The starting design is an antibody Fv that sits against exposed loops of its target, cytochrome c-551, with both VH and VL in contact.

Target sequence: MKKILIPMLALGGALAMQPALAQDGEALFKSKPCAACHSVDTKMVGPALKEVAAKNAGVEGAADTLALHIKNGSQGVWGPIPMPPNPVTEEEAKILAEWVLSLK

Starting design: VH: QVQLQQSGPRLVRPSQTLSLTCAISGDSGNSIVEAESWIRQSPSRGLEWLGRTFFVLRWFNDYAVSVKSRITVNPDTSRNQFTLQLNSVTPEDTALYYCAREIDGEGDFYAEYWGQGTLVTVSS VL: QSALTQPASVSGSPGQSITISCTGTSSDVGGYDYVSWYQQHPDKAPKVLLYDVSKRPSGVSSRFSGSKSGNTASLTISGLQAEDQADYHCSSHGYGVYTVFGGGTKLTVL

Here is the predicted structure of the unmutated complex.
């Protein structure tokens, strides 16, 4: 059994490096207005995020396509009510897209 | 309860602009997204959706392809109204015009509230 | 925008059940579970009976039910009554955005 204790002793230094953890997709989802229309498990105005992941499973380029939809908005993909453009950078949109697609 | 009351002319000459107003009163309750829409009805075409305006973090408009070049639907939230403008009308635009409020049904729009209808004749 | 296909007319006797079909394409009826049904009596505005294929708004009788298979949605009216005599319209969304209606079905109760 491997025991890797080194990461615990570096937490103090890791807190100084926490900019990467601020780019966590779940944290970004909670910090943006996404939850007004989405949940992970349940359909709302927008689709459940697990349903988005399932529909895109195995689809080449899905992360890039989803990132474009997150940044620029989309309509018709899931129905008549659009997802408006979100207040995110290209990098944040990619992080969100990868996180959504990781949901299973 | 929501009530929609329509107003506007019943006779319009060809090539002019048809303008109708729909006044909204009451409260539709729990809907997250509501759209203000126009639908017309004629014997030859049945019900025909023309377009909608709605707000999801910003204003959106969707218009039927058949009228997209001539139509504008404008919200006036300060007066609880919305309008239809249809430019360059022809006799084929003669119809019974309804305003409607569409409610979200978990990602859908459906027309739960309808105005009383206005029969508009386009004729010389 | 393509109209959805409905039968022009159907008829039934009081107490019977009838079904009205609404056929579209994979870009509308088949692509989404966003089908609505409207009842319209003469000289009245349409009234929504069902949305999202089978859901009833408050105040709509459970005699009205809906289903969908492939590109065809169905409205079933059980226990027909004289006041069910009306025009019935289906709707969906073309390419997930534009509302499209069926041609309408006149129901006669004999």
């Amino acid at each position: 059994m491997k025991k890797i204790l080194i990461p615990m002793l570096a937490l103090g230094g890791a807190l100084a490096m926490q900019p990467a953890l601020a780019q966590d997709g779940e944290a970004l989802f909670k910090s943006k207005p996404c939850a007004a229309c989405h949940s992970v498990d349940t359909k709302m105005v927008g689709p459940a995020l697990k349903e988005v992941a399932a529909k895109n499973a195995g689809v080449e380029g899905a992360a890039d396509t989803l990132a474009l939809h997150i940044k620029n908005g989309s309509q018709g993909v899931w129905g008549p009510i659009p997802m408006p453009p979100n207040p995110v950078t290209e990098e944040e949109a990619k992080i969100l897209a990868e996180w959504v697609l990781s949901l299973k | 309860q929501v009530q929609l009351q329509q107003s506007g002319p019943r006779l319009v000459r060809p090539s002019q602009t048809l303008s109708l107003t729909c006044a909204i009163s009451g409260d539709s309750g729990n809907s997250i997204v509501e759209a203000e829409s126009w639908i017309r009805q004629s014997p030859s075409r049945g019900l025909e959706w023309l377009g909608r305006t709605f707000f999801v973090l910003r204003w959106f408009n969707d218009y039927a392809v058949s009228v997209k070049s001539r139509i504008t639907v404008n919200p006036d939230t300060s007066r609880n109204q919305f309008t239809l403008q249809l430019n360059s009308v022809t006799p084929e635009d003669t119809a019974l015009y309804y305003c409607a409020r569409e409610i979200d049904g978990e990602g859908d729009f459906y027309a739960e509230y309808w105005g009383q209808g206005t029969l508009v004749t386009v004729s010389s | 925008q393509s109209a959805l296909t409905q039968p022009a007319s159907v008829s039934g006797s009081p107490g019977q059940s009838i079904t009205i079909s609404c056929t579209g394409t994979s870009s509308d009826v088949g692509g989404y579970d966003y089908v609505s049904w409207y009842q319209q009596h003469p000289d009245k505005a349409p009234k929504v009976l069902l949305y999202d294929v089978s859901k009833r708004p408050s105040g709509v009788s459970s005699r009205f039910s809906g289903s969908k298979s492939g590109n065809t949605a169905s409205l079933t009216i059980s226990g027909l009554q004289a006041e069910d005599q009306a025009d019935y319209h289906c709707s969906s969304h073309g390419y997930g955005v534009y509302t499209v209606f069926g041609g309408g079905t006149k129901l006669t109760v004999l």

All structures and binding changes here are computed, not measured in the laboratory. Numbering is sequential along each chain. Binder residues are marked VH or VL, and unmarked residues belong to the target.

At the outset, VH Ile32 and VH Val33 rest on Val45, while CDR-H2 covers Pro33, Pro82 and Pro84. VH Phe109 lies against Pro80 and Ile81, and the VL loops follow the stretch from Gln75 to Pro80. Each mutant is made from the running best and compared with it.

The first mutant combines VH Asp104Tyr, VH Gly107Tyr and VL His93Phe. The aspartate touches Ile81, the glycine only grazes the target, and the histidine meets Pro80. Predicted binding under these swaps is improved, and the mutant becomes the running best. In a shifted pose, VH Tyr104 contacts Val45 and Ile81 and hydrogen-bonds to the Val45 backbone. VH Tyr107 lies against Lys43, Gly46, Pro47 and Trp78 and hydrogen-bonds to Glu51, while VL Phe93 covers Gly79 and Pro80. The tyrosines probably help by pairing broad rings with hydrogen bonding, though no swap is tested alone.

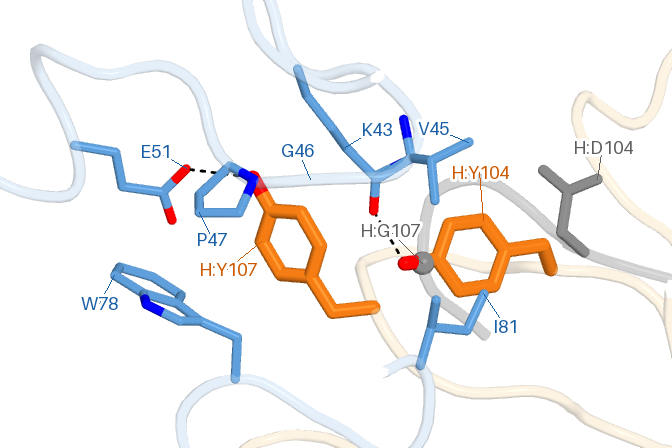
VH Gly107Tyr and VH Asp104Tyr, with old side chains gray, new ones orange, and target residues including Val45, Glu51 and Trp78 blue. These views use one predicted model apiece and draw its polar contacts as dashes; a bond that most other predictions lack is treated as absent in the text.

VL Tyr34Arg, VL Tyr95Arg and VL Tyr98Arg replace rings that touch, respectively, Trp78, Gly76, and Gln75 with Pro80. The change greatly decreases predicted affinity. No reliable pose emerges, suggesting that clustered, flexible cations substitute poorly for rings along this loop.

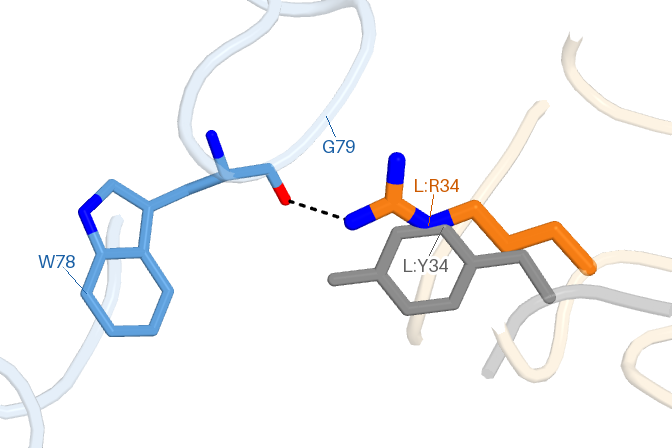
VL Tyr34Arg beside Trp78 and Gly79.

The next mutant carries VH Phe54Val, VH Tyr107Asn and VH Asp108Trp, at positions contacting Ile81, the Glu51 patch and Pro80. These swaps sharply weaken modelled binding. The complex is left uncertain; lost aromatic surface and crowding at Pro80 are both plausible causes.

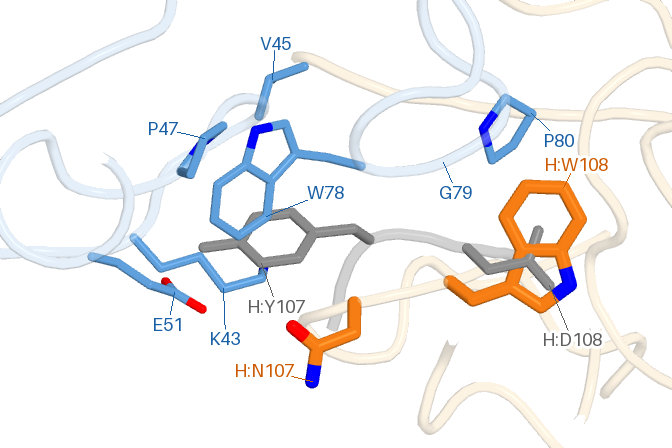
VH Tyr107Asn and VH Asp108Trp, laid onto the earlier pose, near Glu51, Trp78 and Pro80.

VH Ile32Leu, VH Tyr107Glu and VL Tyr95Ile alter residues lying on Met44 and Val45, the Glu51 patch, and Gly76. Set against the running best, this mutant is a much weaker predicted binder. Its placement is unresolved, but a glutamate facing Glu51 could add repulsion to the loss of the ring.

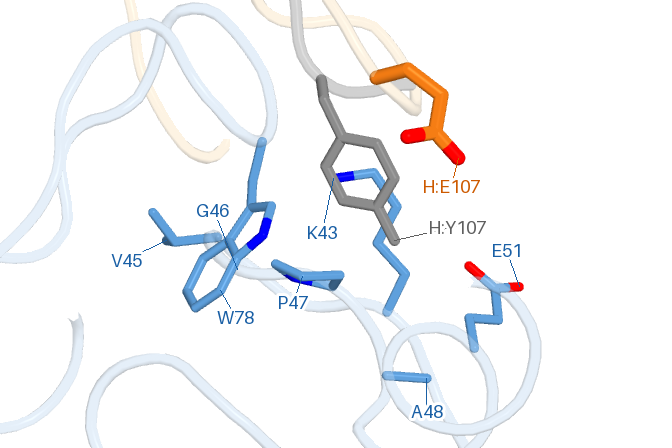
VH Tyr107Glu among Lys43, Pro47, Glu51 and Trp78.

VH Phe60Met, VH Asp108His and VL Phe93Val change the side chains over Pro82, Pro80, and Gly79 with Pro80. This binder is expected to hold the target far less avidly than the running best. It has no dependable pose, possibly because flat rings suit this proline-rich surface better than methionine or valine.

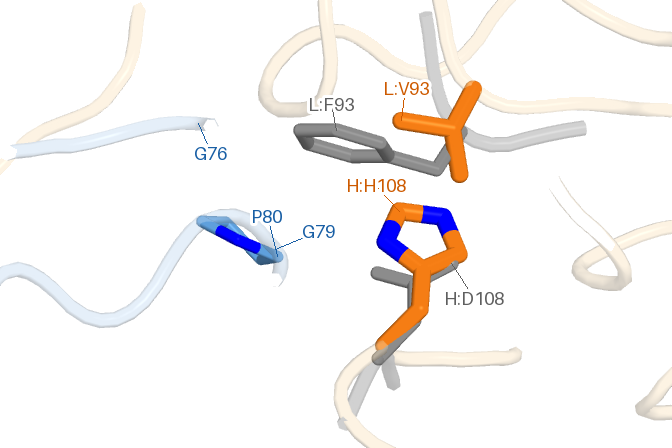
VL Phe93Val and VH Asp108His near Gly76, Gly79 and Pro80.

Next come VH Val33Gln, VH Phe60Tyr and VH Gly105Asp. The valine brushes Ile81, the phenylalanine covers Pro82, and the glycine backbone hydrogen-bonds to Lys43. With these swaps, the binder is expected to bind less tightly. VH Tyr60 stays on Pro82, but the other new residues find no lasting partner. Bonds to Lys43 and the VH Ile32 contact with Met44 disappear, and gains around CDR-H2 apparently do not compensate.

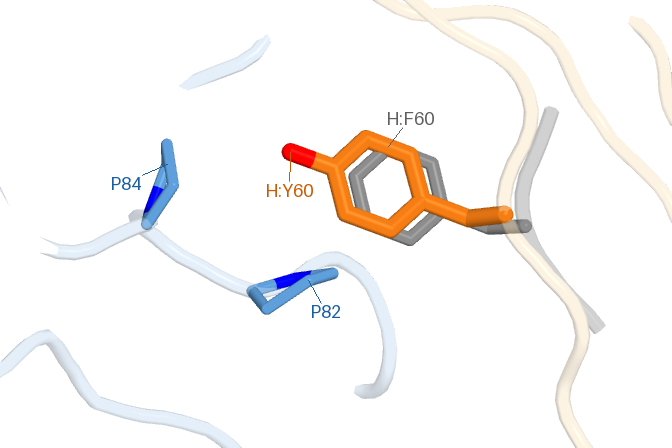
VH Phe60Tyr beside Pro82 and Pro84.

VH Tyr104Leu, VH Tyr107Asp and VL Phe93His revisit the rings on Val45, the Glu51 patch and Pro80. Computed binding under these swaps is severely impaired. The new contacts cannot be assigned, although losing both tyrosines and bringing an acid toward Glu51 are likely costs.

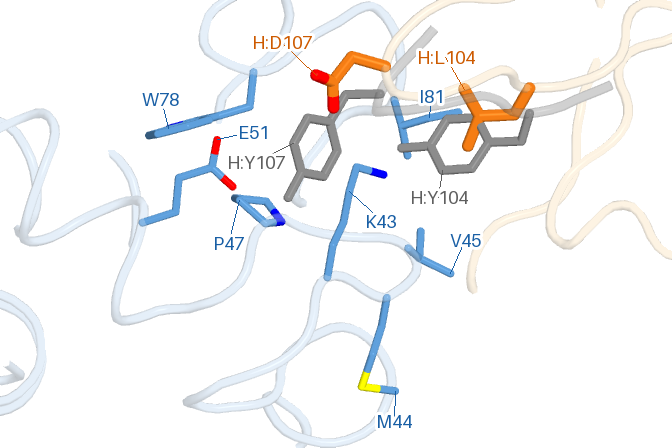
VH Tyr107Asp and VH Tyr104Leu near Val45, Glu51 and Ile81.

VH Phe54Ser and VH Asp108Asn, at contacts with Ile81 and Pro80, accompany VL Tyr34Phe, where the tyrosine touches Trp78 and bonds to its backbone. The change decreases predicted affinity. VH Asn108 and VL Phe34 keep their packing, but the hydrogen bond goes with the hydroxyl, and VH Ser54 falls short of Ile81. Either loss could account for the decline.

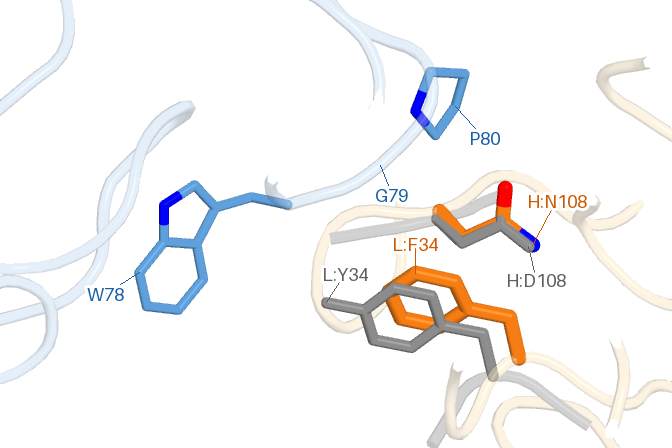
VL Tyr34Phe and VH Asp108Asn along Trp78, Gly79 and Pro80.

VH Gly105Gln, VH Tyr107Ser and VL Tyr98Leu replace residues that hydrogen-bond to Lys43, Glu51 and Gln75. Together they greatly weaken modelled binding. No convincing complex forms; serine retains a hydroxyl but is probably too short to span the tyrosine's patch.

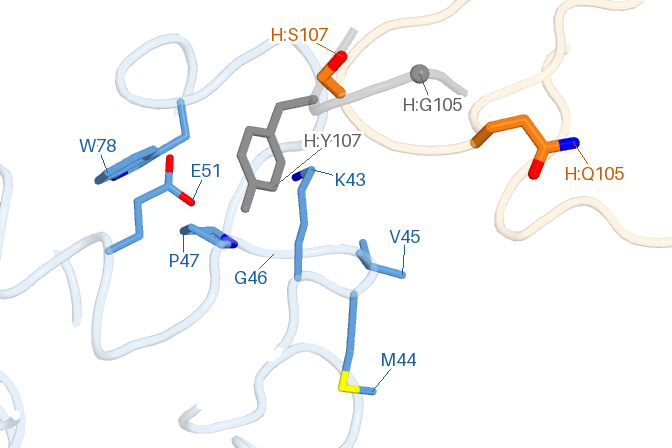
VH Tyr107Ser and VH Gly105Gln near Lys43, Glu51 and Trp78.

Another mutant joins VH Phe60Tyr, VH Glu106Asp and VL Gly31Arg. The phenylalanine covers Pro82, the glutamate sits near Glu51 with its backbone bonded to Lys43, and the glycine has no regular partner. Set against the running best, this mutant is a stronger predicted binder and takes its place. The Pro82 and Lys43 contacts persist, VL Arg31 skims Gly76, and the shorter VH Asp106 no longer crowds Glu51. Reduced repulsion may contribute, although weaker mutants also separate these charges.

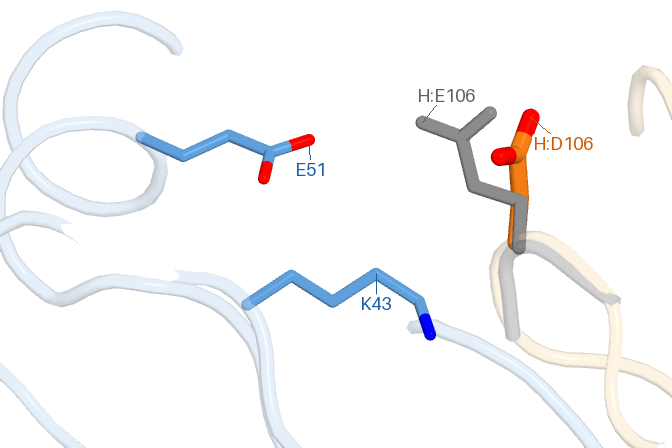
VH Glu106Asp beside Lys43 and Glu51.

VH Val56Met, VH Tyr60Trp and VH Phe109Leu reshape the surface covering Val45 and Pro80 through Pro82. This binder is predicted to engage the target less avidly than the running best. The new side chains keep those contacts, and the methionine and tryptophan add Cys37 and Pro84, yet the Met44 contact and backbone bonds to Lys43 are lost. Extra bulk on one side may displace the other.

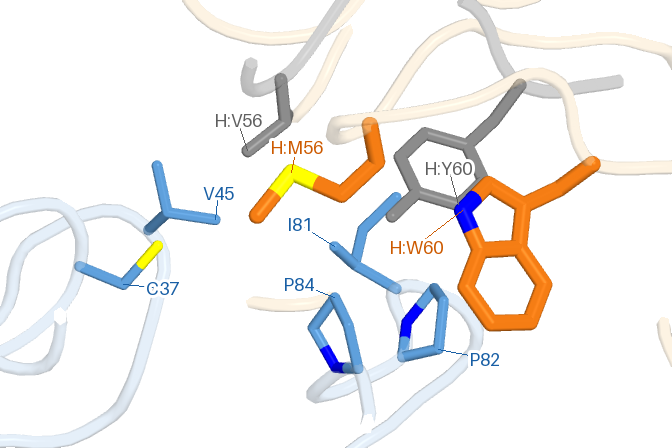
VH Val56Met and VH Tyr60Trp near Cys37, Val45, Pro82 and Pro84.

VH Tyr60Phe, VH Tyr104Trp and VH Tyr107Ile exchange the tyrosines on Pro82, Val45 and the Glu51 patch. With them, the binder is expected to bind far less tightly. Its pose is indeterminate, which suggests that hydrophobic bulk alone cannot replace the shape and hydroxyls of the CDR-H3 tyrosines.

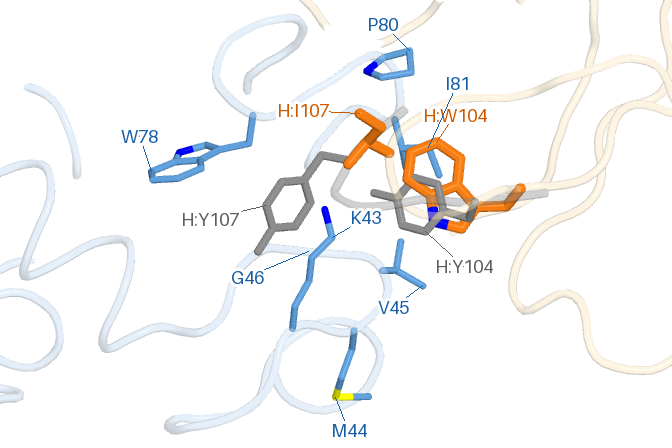
VH Tyr107Ile and VH Tyr104Trp near Val45, Trp78 and Ile81.

VH Ile32Tyr, VH Leu57Gly and VL Tyr34Arg affect contacts with Met44 and Val45, Ala36, and Trp78. Predicted binding under these swaps is heavily impaired. Without a trustworthy pose the cause is open, but arginine again replaces the ring beside Trp78, and tyrosine may be too large at Met44.

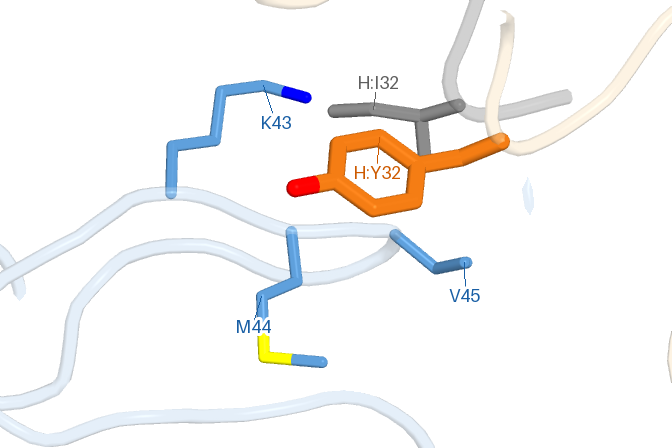
VH Ile32Tyr beside Lys43, Met44 and Val45.

VH Glu36Trp, VH Gly105Val and VL Val97Asn follow; of the old residues, only the glycine consistently engages the target, through its backbone bond to Lys43. The change increases predicted affinity, and all three swaps are carried forward. VL Asn97 meets Gln75 and hydrogen-bonds to the Pro80 backbone, while neither new VH residue holds a contact. The added bond is a plausible benefit, but bonds to Lys43 and Gln75 are lost, and the VH swaps may act indirectly.

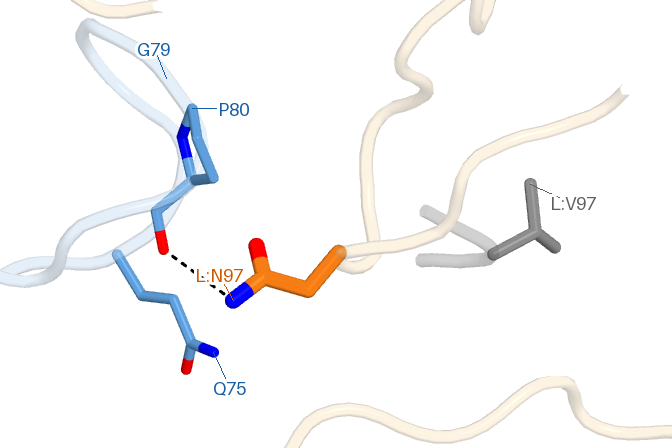
VL Val97Asn, with the old binder laid onto the new pose, near Gln75, Gly79 and Pro80.

VH Ile103Asn and VL Val29Ile, both at positions without stable target contact, accompany VL Tyr95Ser, whose original ring rests on Gly76. These swaps greatly weaken computed binding. The serine loses Gly76, and the others still make no contact. The contacts hardly explain so large a drop; disturbed loop support is one possibility.

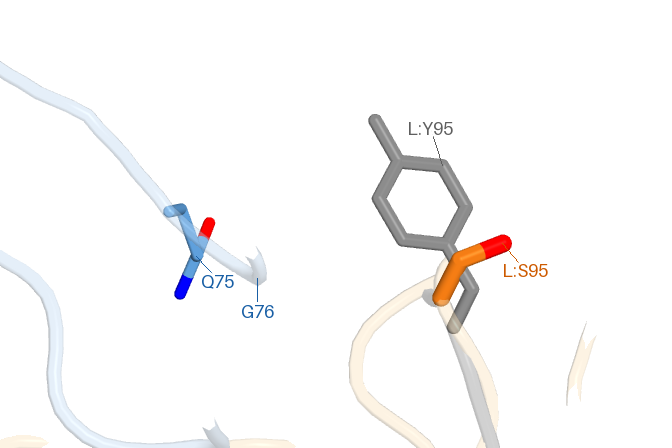
VL Tyr95Ser beside Gln75 and Gly76.

VH Val56Leu, VL Tyr34Arg and VL Tyr95Phe alter residues on Val45 and Ile81, Trp78, and Gly76. Set against the running best, this mutant is a far weaker predicted binder. It cannot be placed reliably. Suspicion falls on the arginine, the least conservative swap and one shared with earlier steep declines.

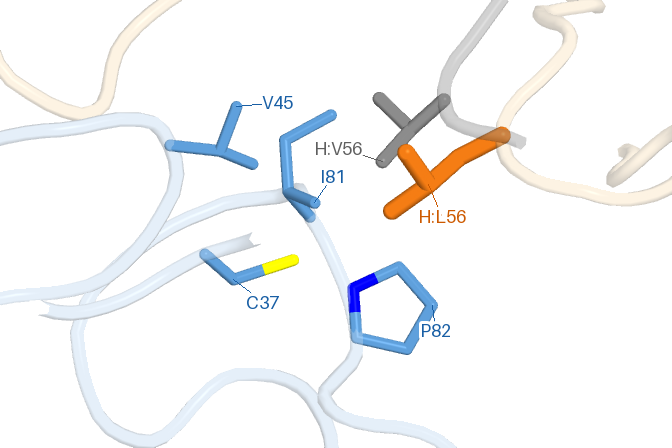
VH Val56Leu among Cys37, Val45, Ile81 and Pro82.

VH Phe54Leu, VH Tyr60His and VH Phe109Ile replace the rings covering Pro80 through Pro82. This binder is expected to hold the target much less avidly than the running best. No clear docking results, perhaps because smaller side chains leave this nonpolar stretch poorly covered.

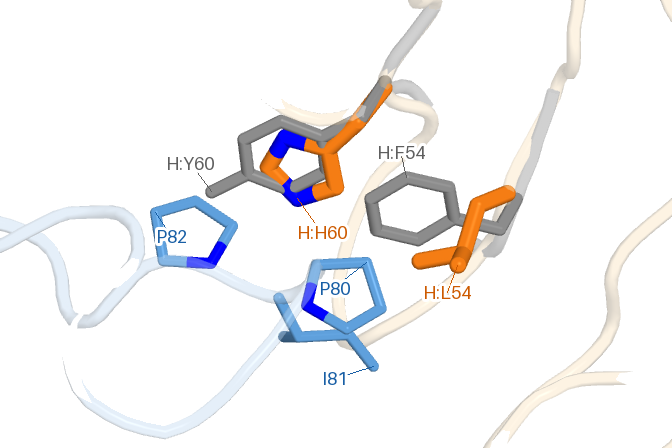
VH Phe54Leu and VH Tyr60His, laid onto the earlier pose, along Pro80, Ile81 and Pro82.

VH Asn30Ser and VL Thr99Val, at positions lacking a steady target partner, join VL Phe93Tyr over Gly79 and Pro80. With these swaps, the binder is expected to bind less tightly. VL Tyr93 keeps its packing, but VL Asn97 loses its bond to Pro80, and contacts with Lys43 and Ile81 thin. The added hydroxyl may unsettle its neighbours.

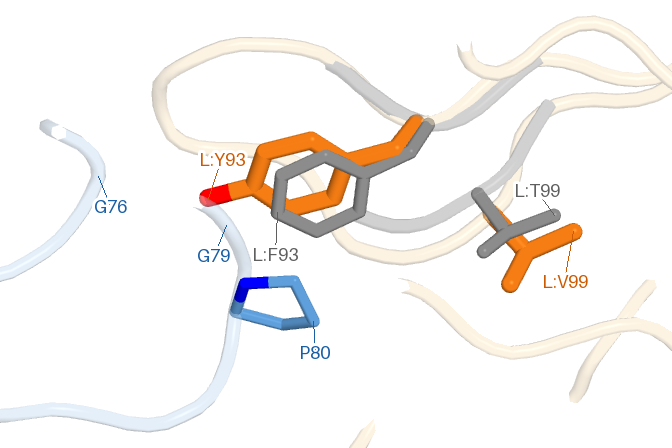
VL Phe93Tyr and VL Thr99Val near Gly76, Gly79 and Pro80.

The best design overall carries VH Glu36Trp, VH Phe60Tyr, VH Asp104Tyr, VH Gly105Val, VH Glu106Asp, VH Gly107Tyr, VL Gly31Arg, VL His93Phe and VL Val97Asn. It is predicted to bind far better than the starting design, with a confidently modelled interface.

Final design: VH: QVQLQQSGPRLVRPSQTLSLTCAISGDSGNSIVEAWSWIRQSPSRGLEWLGRTFFVLRWYNDYAVSVKSRITVNPDTSRNQFTLQLNSVTPEDTALYYCAREIYVDYDFYAEYWGQGTLVTVSS VL: QSALTQPASVSGSPGQSITISCTGTSSDVGRYDYVSWYQQHPDKAPKVLLYDVSKRPSGVSSRFSGSKSGNTASLTISGLQAEDQADYHCSSFGYGNYTVFGGGTKLTVL

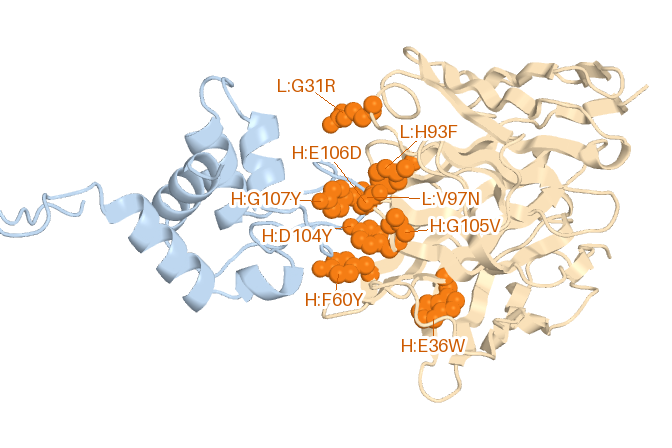
The whole final complex, with the target pale blue, the binder pale orange, and side chains that differ from the start as orange spheres.

The predictions favor a binder that covers two target segments, Lys43 to Glu51 and Gln75 to Pro82, with aromatic rings and hydrogen bonds to exposed backbone. Because the swaps come in groups, each positional preference is an inference. VH Tyr107 appears central, bridging both segments and bonding to Glu51 and the Ala48 backbone; every mutant that replaces it fares far worse. VH Tyr104, VL Tyr32, VL Tyr34 and VL Asn97 supply polar groups for the backbones of Val45, Gly76, Trp78 and Pro80. The glycine- and proline-rich loop suits rings at VH Phe54, VH Tyr60, VH Phe109, VL Phe93 and VL Tyr95, whereas Val45 suits the compact, branched VH Ile32, VH Val33 and VH Val56.

The predictions disfavor acids reaching toward Glu51, arginine in place of the ring beside Trp78, and smaller substitutes for the interface aromatics. Added bulk in CDR-H2 also calls for caution, since new contacts there can come with losses across the interface.